Q: What is the target?

A: It is an ArsR family transcriptional regulator from Halobacteria, possibly just one domain of it.

Q: Its sequence is: MSDNAVSEEPDVADVVGLLDDEHVRSILVATSAEPLSAKELGEHCDLSVSSIYRRVDELCDCALLAERTRPRRDGHHETVYVSTLDRFELTIRDGELDWTIDRTESDPADELSRMWGQL

The starting binder is a nanobody, numbered sequentially along its chain: QVQLVESGGGLVQTGDSLRLSCAASGRTSSIISLGWFRQAPGKERELVAAIAWRSGVTYYADFAKGRFTISRDNAKNMLYLRMSSLKPEDTAVYYCAAIAREDDDGGKELSKYWGQGTQVTVSS

Folding the sequences together gives this model.
């Protein structure tokens, strides 16, 4: 039995609809720099935790965000999120609409370095 | 607001080790990452190492790998940089820096905060 989630290829309409949301874009940007919990995302984006959960659920369903676990001092683990979106491309050619999503295999250390360079 | 105070700099000889400390105070719960920068005379300030405050993920500049170790103590709000095998090229003012959530306008912006710096001089 696979312990990996079975994922479906997302519909282009779902992805475009998500990216239209400014808070979704903020979540994706923040989690591209480092893994963040829903509480940390709420603080970062100035949103309630419930608003964050709704958005991260949709992002995970579209495989634009991945869940990870992070150890705590008390021996338990907490859920953190990491952006997997590198590039979204939409091409219109010869009467056809094509789209692709390129996903990162991001190194958290590289993402941390990028955050410091961007501020 | 976040305040940062460095200590532990000084004059050492080539090959020595030195540990820098940075005490963070103020709204430390808003800190996302802490890091060390350095600036040698006539050069631009450069990132030495950074650590994600909650996760502990670290980044090191190429020149620091294998010689410097960044660490933190969240309970004491302390950031450390252990420097070993020091070279004259490491002579610089070392700055503690923080990226933190700005709270006064709904907390959507990130700001950088800097300490005053501590001088490290490595004699040949």
């Amino acid at each position: 039995m696979s312990d990996n989630a079975v994922s479906e290829e997302p519909d282009v309409a779902d992805v475009v609809g998500l990216l239209d949301d400014e808070h979704v874009r903020s979540i994706l940007v923040a989690t591209s720099a480092e893994p963040l919990s829903a509480k940390e995302l709420g603080e970062h984006c100035d949103l309630s935790v419930s608003s964050i959960y709704r958005r991260v659920d949709e992002l995970c369903d579209c495989a634009l965000l991945a869940e990870r676990t992070r150890p705590r001092r008390d021996g338990h683990h907490e859920t953190v999120y990491v952006s997997t979106l590198d590039r979204f491309e939409l091409t219109i050619r010869d009467g056809e609409l094509d789209w692709t999503i390129d996903r990162t295999e991001s190194d958290p250390a590289d993402e941390l370095s990028r955050m410091w360079g961007q501020l | 607001q976040v305040q940062l105070v460095e200590s532990g700099g000084g004059l050492v000889q080539t090959g020595d080790s030195l540990r820098l400390s940075c005490a963070a105070s103020g709204r430390t719960s808003s800190i996302i990452s802490l890091g060390w920068f350095r600036q040698a005379p006539g050069k631009e300030r450069e990132l030495v190492a950074a650590i994600a405050w909650r996760s502990g993920v670290t980044y090191y500049a190429d020149f620091a790998k294998g010689r410097f170790t960044i660490s933190r103590d969240n309970a004491k709000n302390m950031l450390y940089l252990r420097m070993s095998s020091l070279k004259p090229e490491d002579t610089a003012v070392y700055y503690c820096a923080a990226i933190a959530r700005e709270d006064d306008d709904g907390g959507k912006e990130l700001s950088k905060y800097w300490g005053q710096g501590t001088q490290v001089t490595v004699s040949s």

Where is the site?

A: It is mostly helical, including target Tyr53, the acidic Asp57, Glu58 and Asp61, and the hydrophobic Leu112, Met115 and Trp116. All structures and binding effects here are computed rather than measured, and may be mistaken.

Q: Each candidate is compared with its parent, the best design so far. What do I32V and G35N in CDR1 do, together with A98D in CDR3?

A: They are expected to hurt and are dropped. Neither parent nor candidate is placed reliably on the target, so contacts cannot say why.

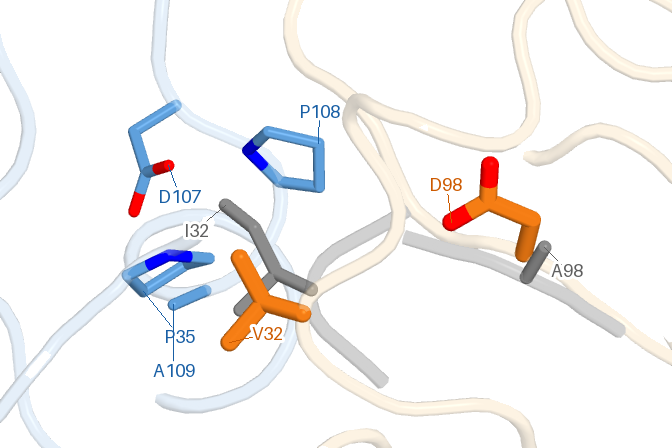
I32V and A98D near target Pro35, Asp107, Pro108 and Ala109, with old side chains gray, new ones orange and target residues blue. Here and below, any dashes link polar atoms that lie close in one sampled model; the discussion ignores those that don't recur across predictions.

Q: What about S33G in CDR1?

A: It is computed to be unfavorable. Glycine removes a hydroxyl and may loosen the backbone, but with the binding position unresolved, that explanation is a guess.

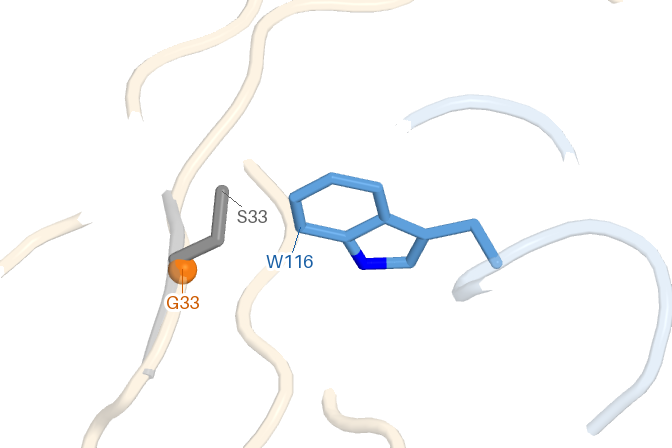
S33G with target Trp116.

Q: And R54Y in CDR2?

A: The mutation is predicted to be neutral. Trading a positive charge for an aromatic ring leaves the placement uncertain, and the parent stays.

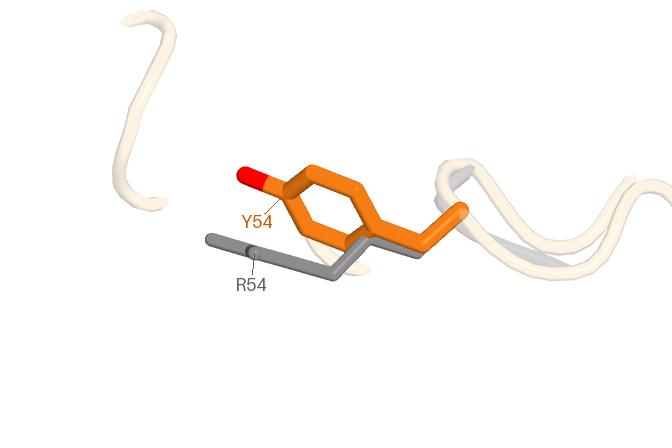
R54Y, with no target residue close enough to draw.

Q: How do L34Q, I51W and R101H fare, one in each CDR?

A: Little change is expected. Despite shifts in polarity, bulk and charge, no dependable interface appears, and none is kept.

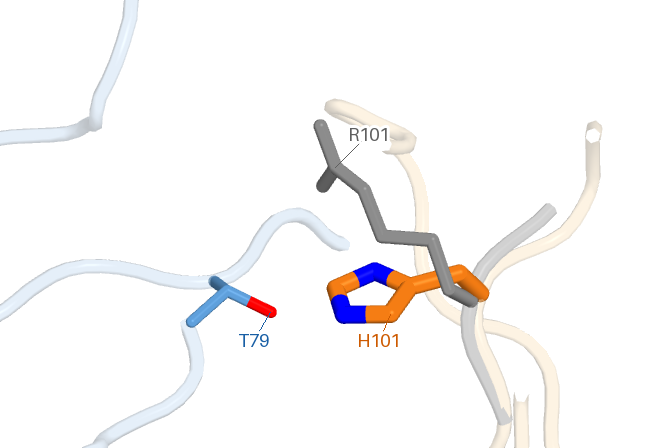
R101H with target Thr79.

Q: What of R54L and S55E in CDR2, with K108R in CDR3?

A: This set is computed to be about neutral and is left behind. CDR2 becomes more negative while position 108 stays positive, and the nanobody's position remains unclear.

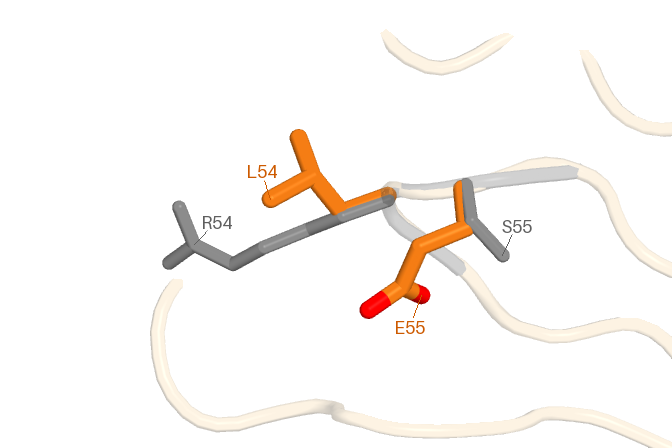
R54L and S55E, with no target residue nearby.

Q: What does S29D do in CDR1?

A: It is expected neither to help nor to hurt. No partner can be assigned to either the serine or the new carboxylate.

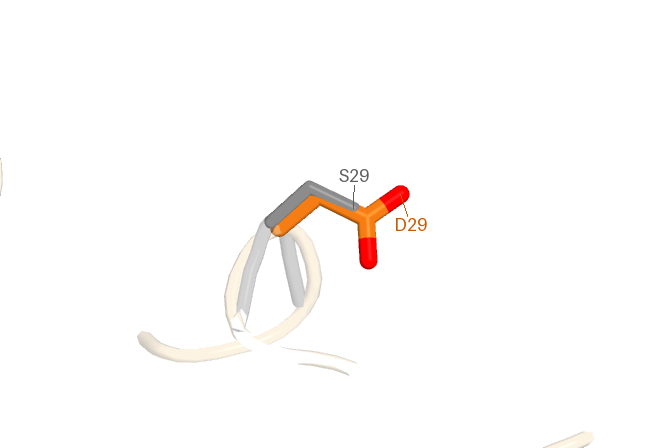
S29D, with no target residue in range.

Q: And S55N in CDR2?

A: The prediction is neutral. Asparagine, a larger polar residue, makes no lasting contact with the target.

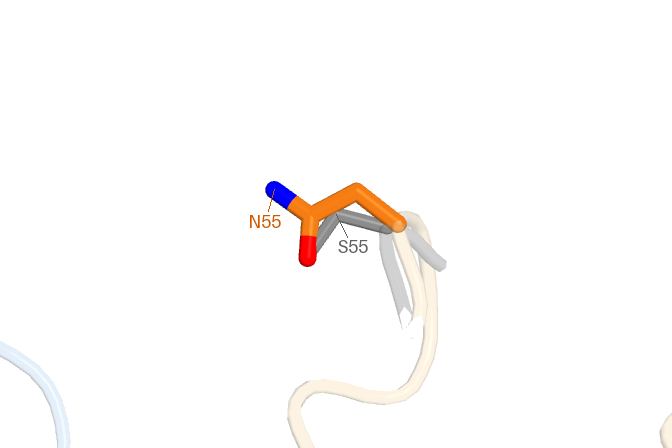
S55N, with no neighboring target residue to show.

Q: What happens with G106L in CDR3?

A: It is computed to make little difference. The added hydrophobic side chain does not settle the placement, and the starting design remains the parent.

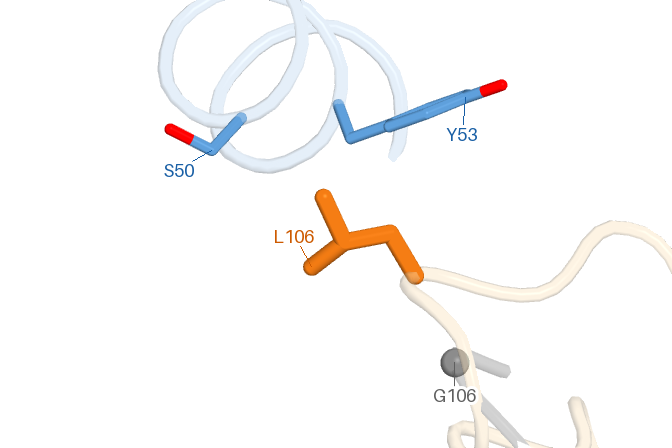
G106L with target Ser50 and Tyr53.

Q: How about R54Y and G56P in CDR2, with L110R in CDR3?

A: Together they are predicted to be strongly beneficial, and this candidate becomes the parent. Where there was no defined interface, binder Tyr54 now rests against target Glu58 and Asp61, with a backbone hydrogen bond to Asp61. Binder Pro56 meets target Pro10, and binder Arg110 forms a salt bridge with target Glu67.

Proline may stiffen CDR2, and arginine offers an acidic surface a charge that leucine lacks. R54Y alone is neutral, so the gain seems to need at least one of the other mutations, but their shares cannot be separated.

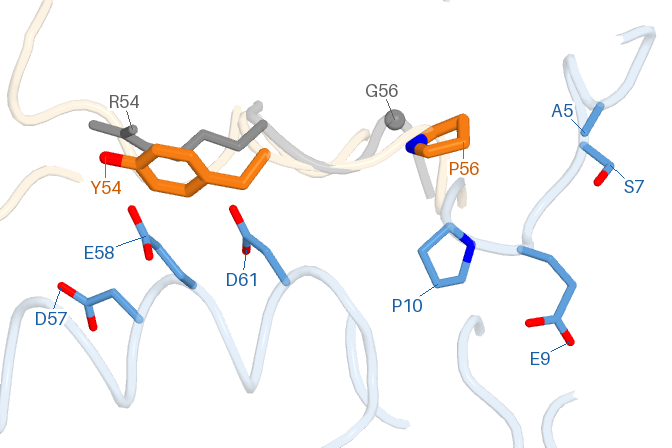
R54Y and G56P with target Glu9, Pro10, Asp57, Glu58 and Asp61.

Q: What follows from A52P in CDR2, with I99F and K108Y in CDR3?

A: They are expected to hurt badly and are discarded. In the parent, binder Ala52 lies against target Asp61, binder Ile99 against target Met115 and Trp116, and binder Lys108 grazes target Tyr53. The candidate has no reliable placement. Proline might distort CDR2, or either aromatic ring might crowd the interface, but no single mutation can be blamed.

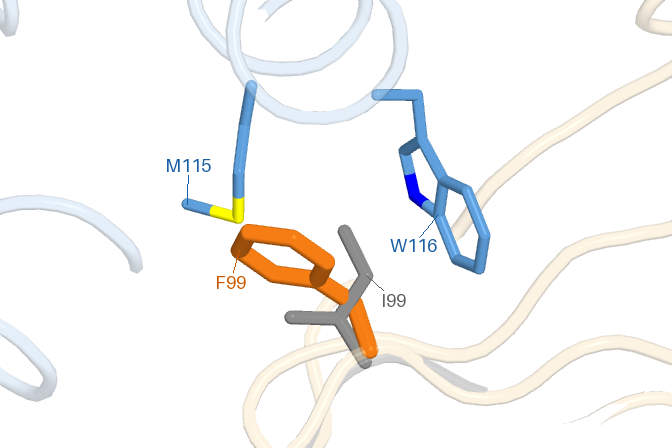
I99F with target Met115 and Trp116.

Q: And S29D in CDR1, with R101L and E109R in CDR3?

A: This combination is computed to be highly unfavorable, so the parent stands. Its Arg101 lies against target Tyr53 and forms a salt bridge with target Asp57, whereas its Ser29 and Glu109 have no consistent partners. The candidate loses that defined arrangement. Leucine cannot make the salt bridge, which makes R101L a plausible cause, though it is not tested alone.

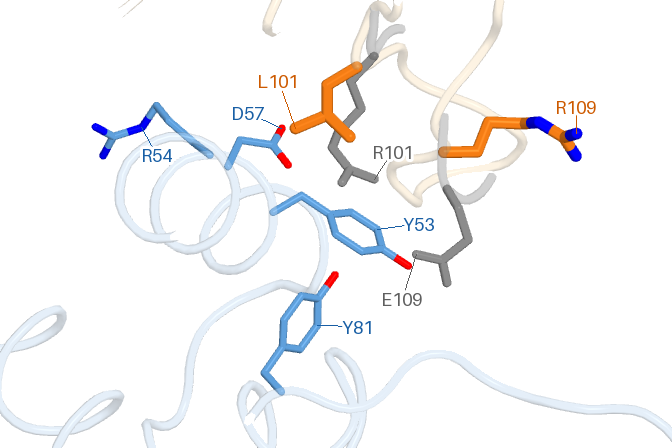
R101L and E109R with target Tyr53, Arg54, Asp57 and Tyr81.

Q: What does I99L do in CDR3?

A: It is expected to help and is carried forward. Leucine touches target Met115 and Trp116 just as isoleucine does, while binder Ile32 loses its contact with Met115. The contacts alone do not explain the gain. Perhaps moving the branch farther from the backbone fits the same hydrophobic volume more comfortably against this patch.

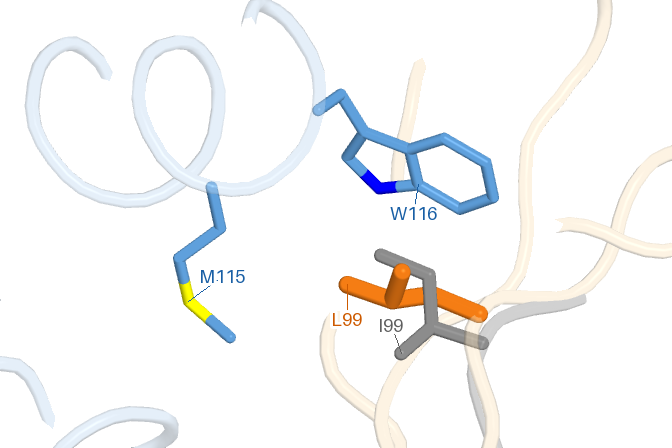
I99L with target Met115 and Trp116.

Q: How does K108L fare in the same loop?

A: It is predicted to be strongly deleterious and is not kept. The parent's Lys108 lies along target Ser50 and Tyr53, but with leucine the nanobody shifts, and this position meets target His44 instead. Over in CDR2, Trp53 and Tyr54 lose their backbone hydrogen bonds to target Asp61, and Tyr54 no longer rests against it. Lysine's reach and charge may help orient the whole binder on this acidic target.

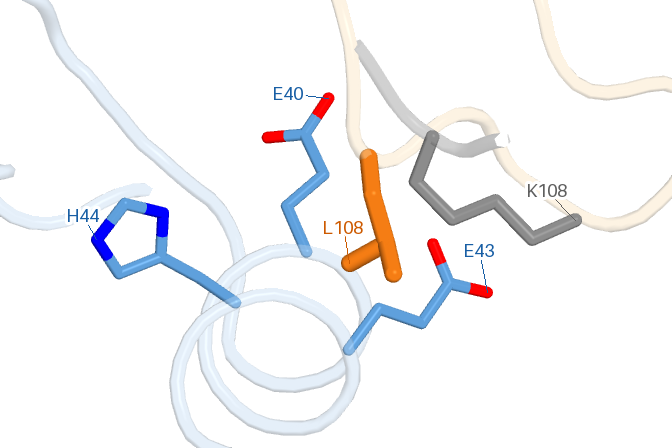
K108L with target Glu40, Glu43 and His44.

Q: What about Y54N, S55M and T58N, all in CDR2?

A: They are computed to be very unfavorable, and the parent is retained. There, binder Tyr54 covers target Glu58 and Asp61, while binder Ser55 sits against target Pro10 and Cys62 and hydrogen-bonds to the Asp61 backbone. Binder Thr58 only brushes the target. The candidate's placement becomes uncertain, possibly through losing the ring and the small hydroxyl side chain, though the effects are entangled.

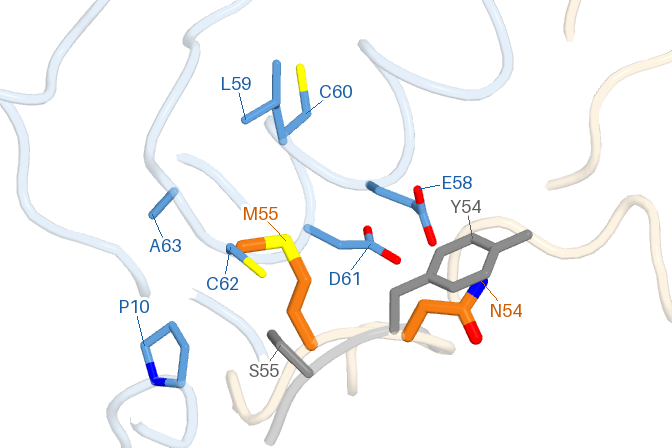
Y54N and S55M with target Pro10, Glu58, Asp61 and Cys62.

Q: And V57I in CDR2?

A: This mutation is predicted to be beneficial and is kept. Valine contacts target Pro10, Pro108 and Leu112; isoleucine keeps Pro108 and exchanges the others for Cys62 and Ala63. Its extra carbon may fill that largely nonpolar space better while preserving valine's branching near the backbone.

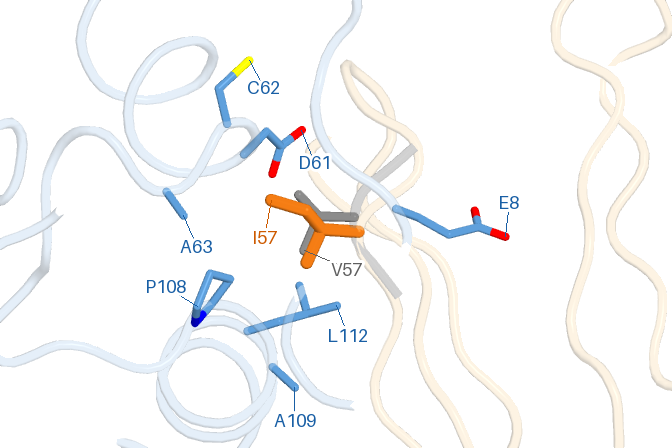
V57I with target Cys62, Ala63, Pro108 and Leu112.

Q: Which design is best overall?

A: The one carrying R54Y, G56P, V57I, I99L and L110R, computed to be far more favorable than the start: QVQLVESGGGLVQTGDSLRLSCAASGRTSSIISLGWFRQAPGKERELVAAIAWYSPITYYADFAKGRFTISRDNAKNMLYLRMSSLKPEDTAVYYCAALAREDDDGGKERSKYWGQGTQVTVSS

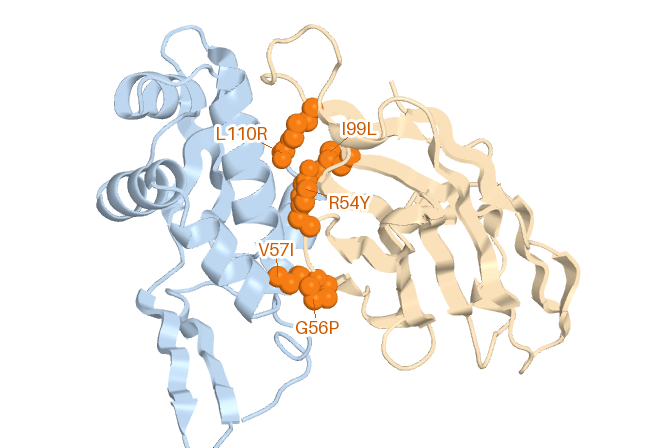
The final complex, with the target pale blue, the binder pale orange and side chains that differ from the start as orange spheres.

Q: What does this target want from a binder?

A: The predictions favor a CDR2 fitted closely around target Asp61, with backbone hydrogen bonds from binder Trp53 and Tyr54. The preferred loop has a small residue at 52, an aromatic at 54, a small hydroxyl at 55 and proline at 56, all supported only in combination, plus isoleucine at 57.

They also favor nonpolar cover for target Trp116, supplied by binder Phe37, Ala50, Ala97 and Leu99, with hydrogen bonds from binder Ser33 and Lys112. Long, positive CDR3 side chains complete the interface: Arg101 for target Asp57, Arg110 for target Glu67, and Lys108 against target Tyr53.

The predictions argue against leucine at binder position 108 and, less certainly, against removing the charge at 101, placing proline at 52 or phenylalanine at 99, or replacing Tyr54 and Ser55 together. Once the interface is defined, they favor keeping its polar and charged anchors while making small changes of shape at aliphatic positions such as 57 and 99.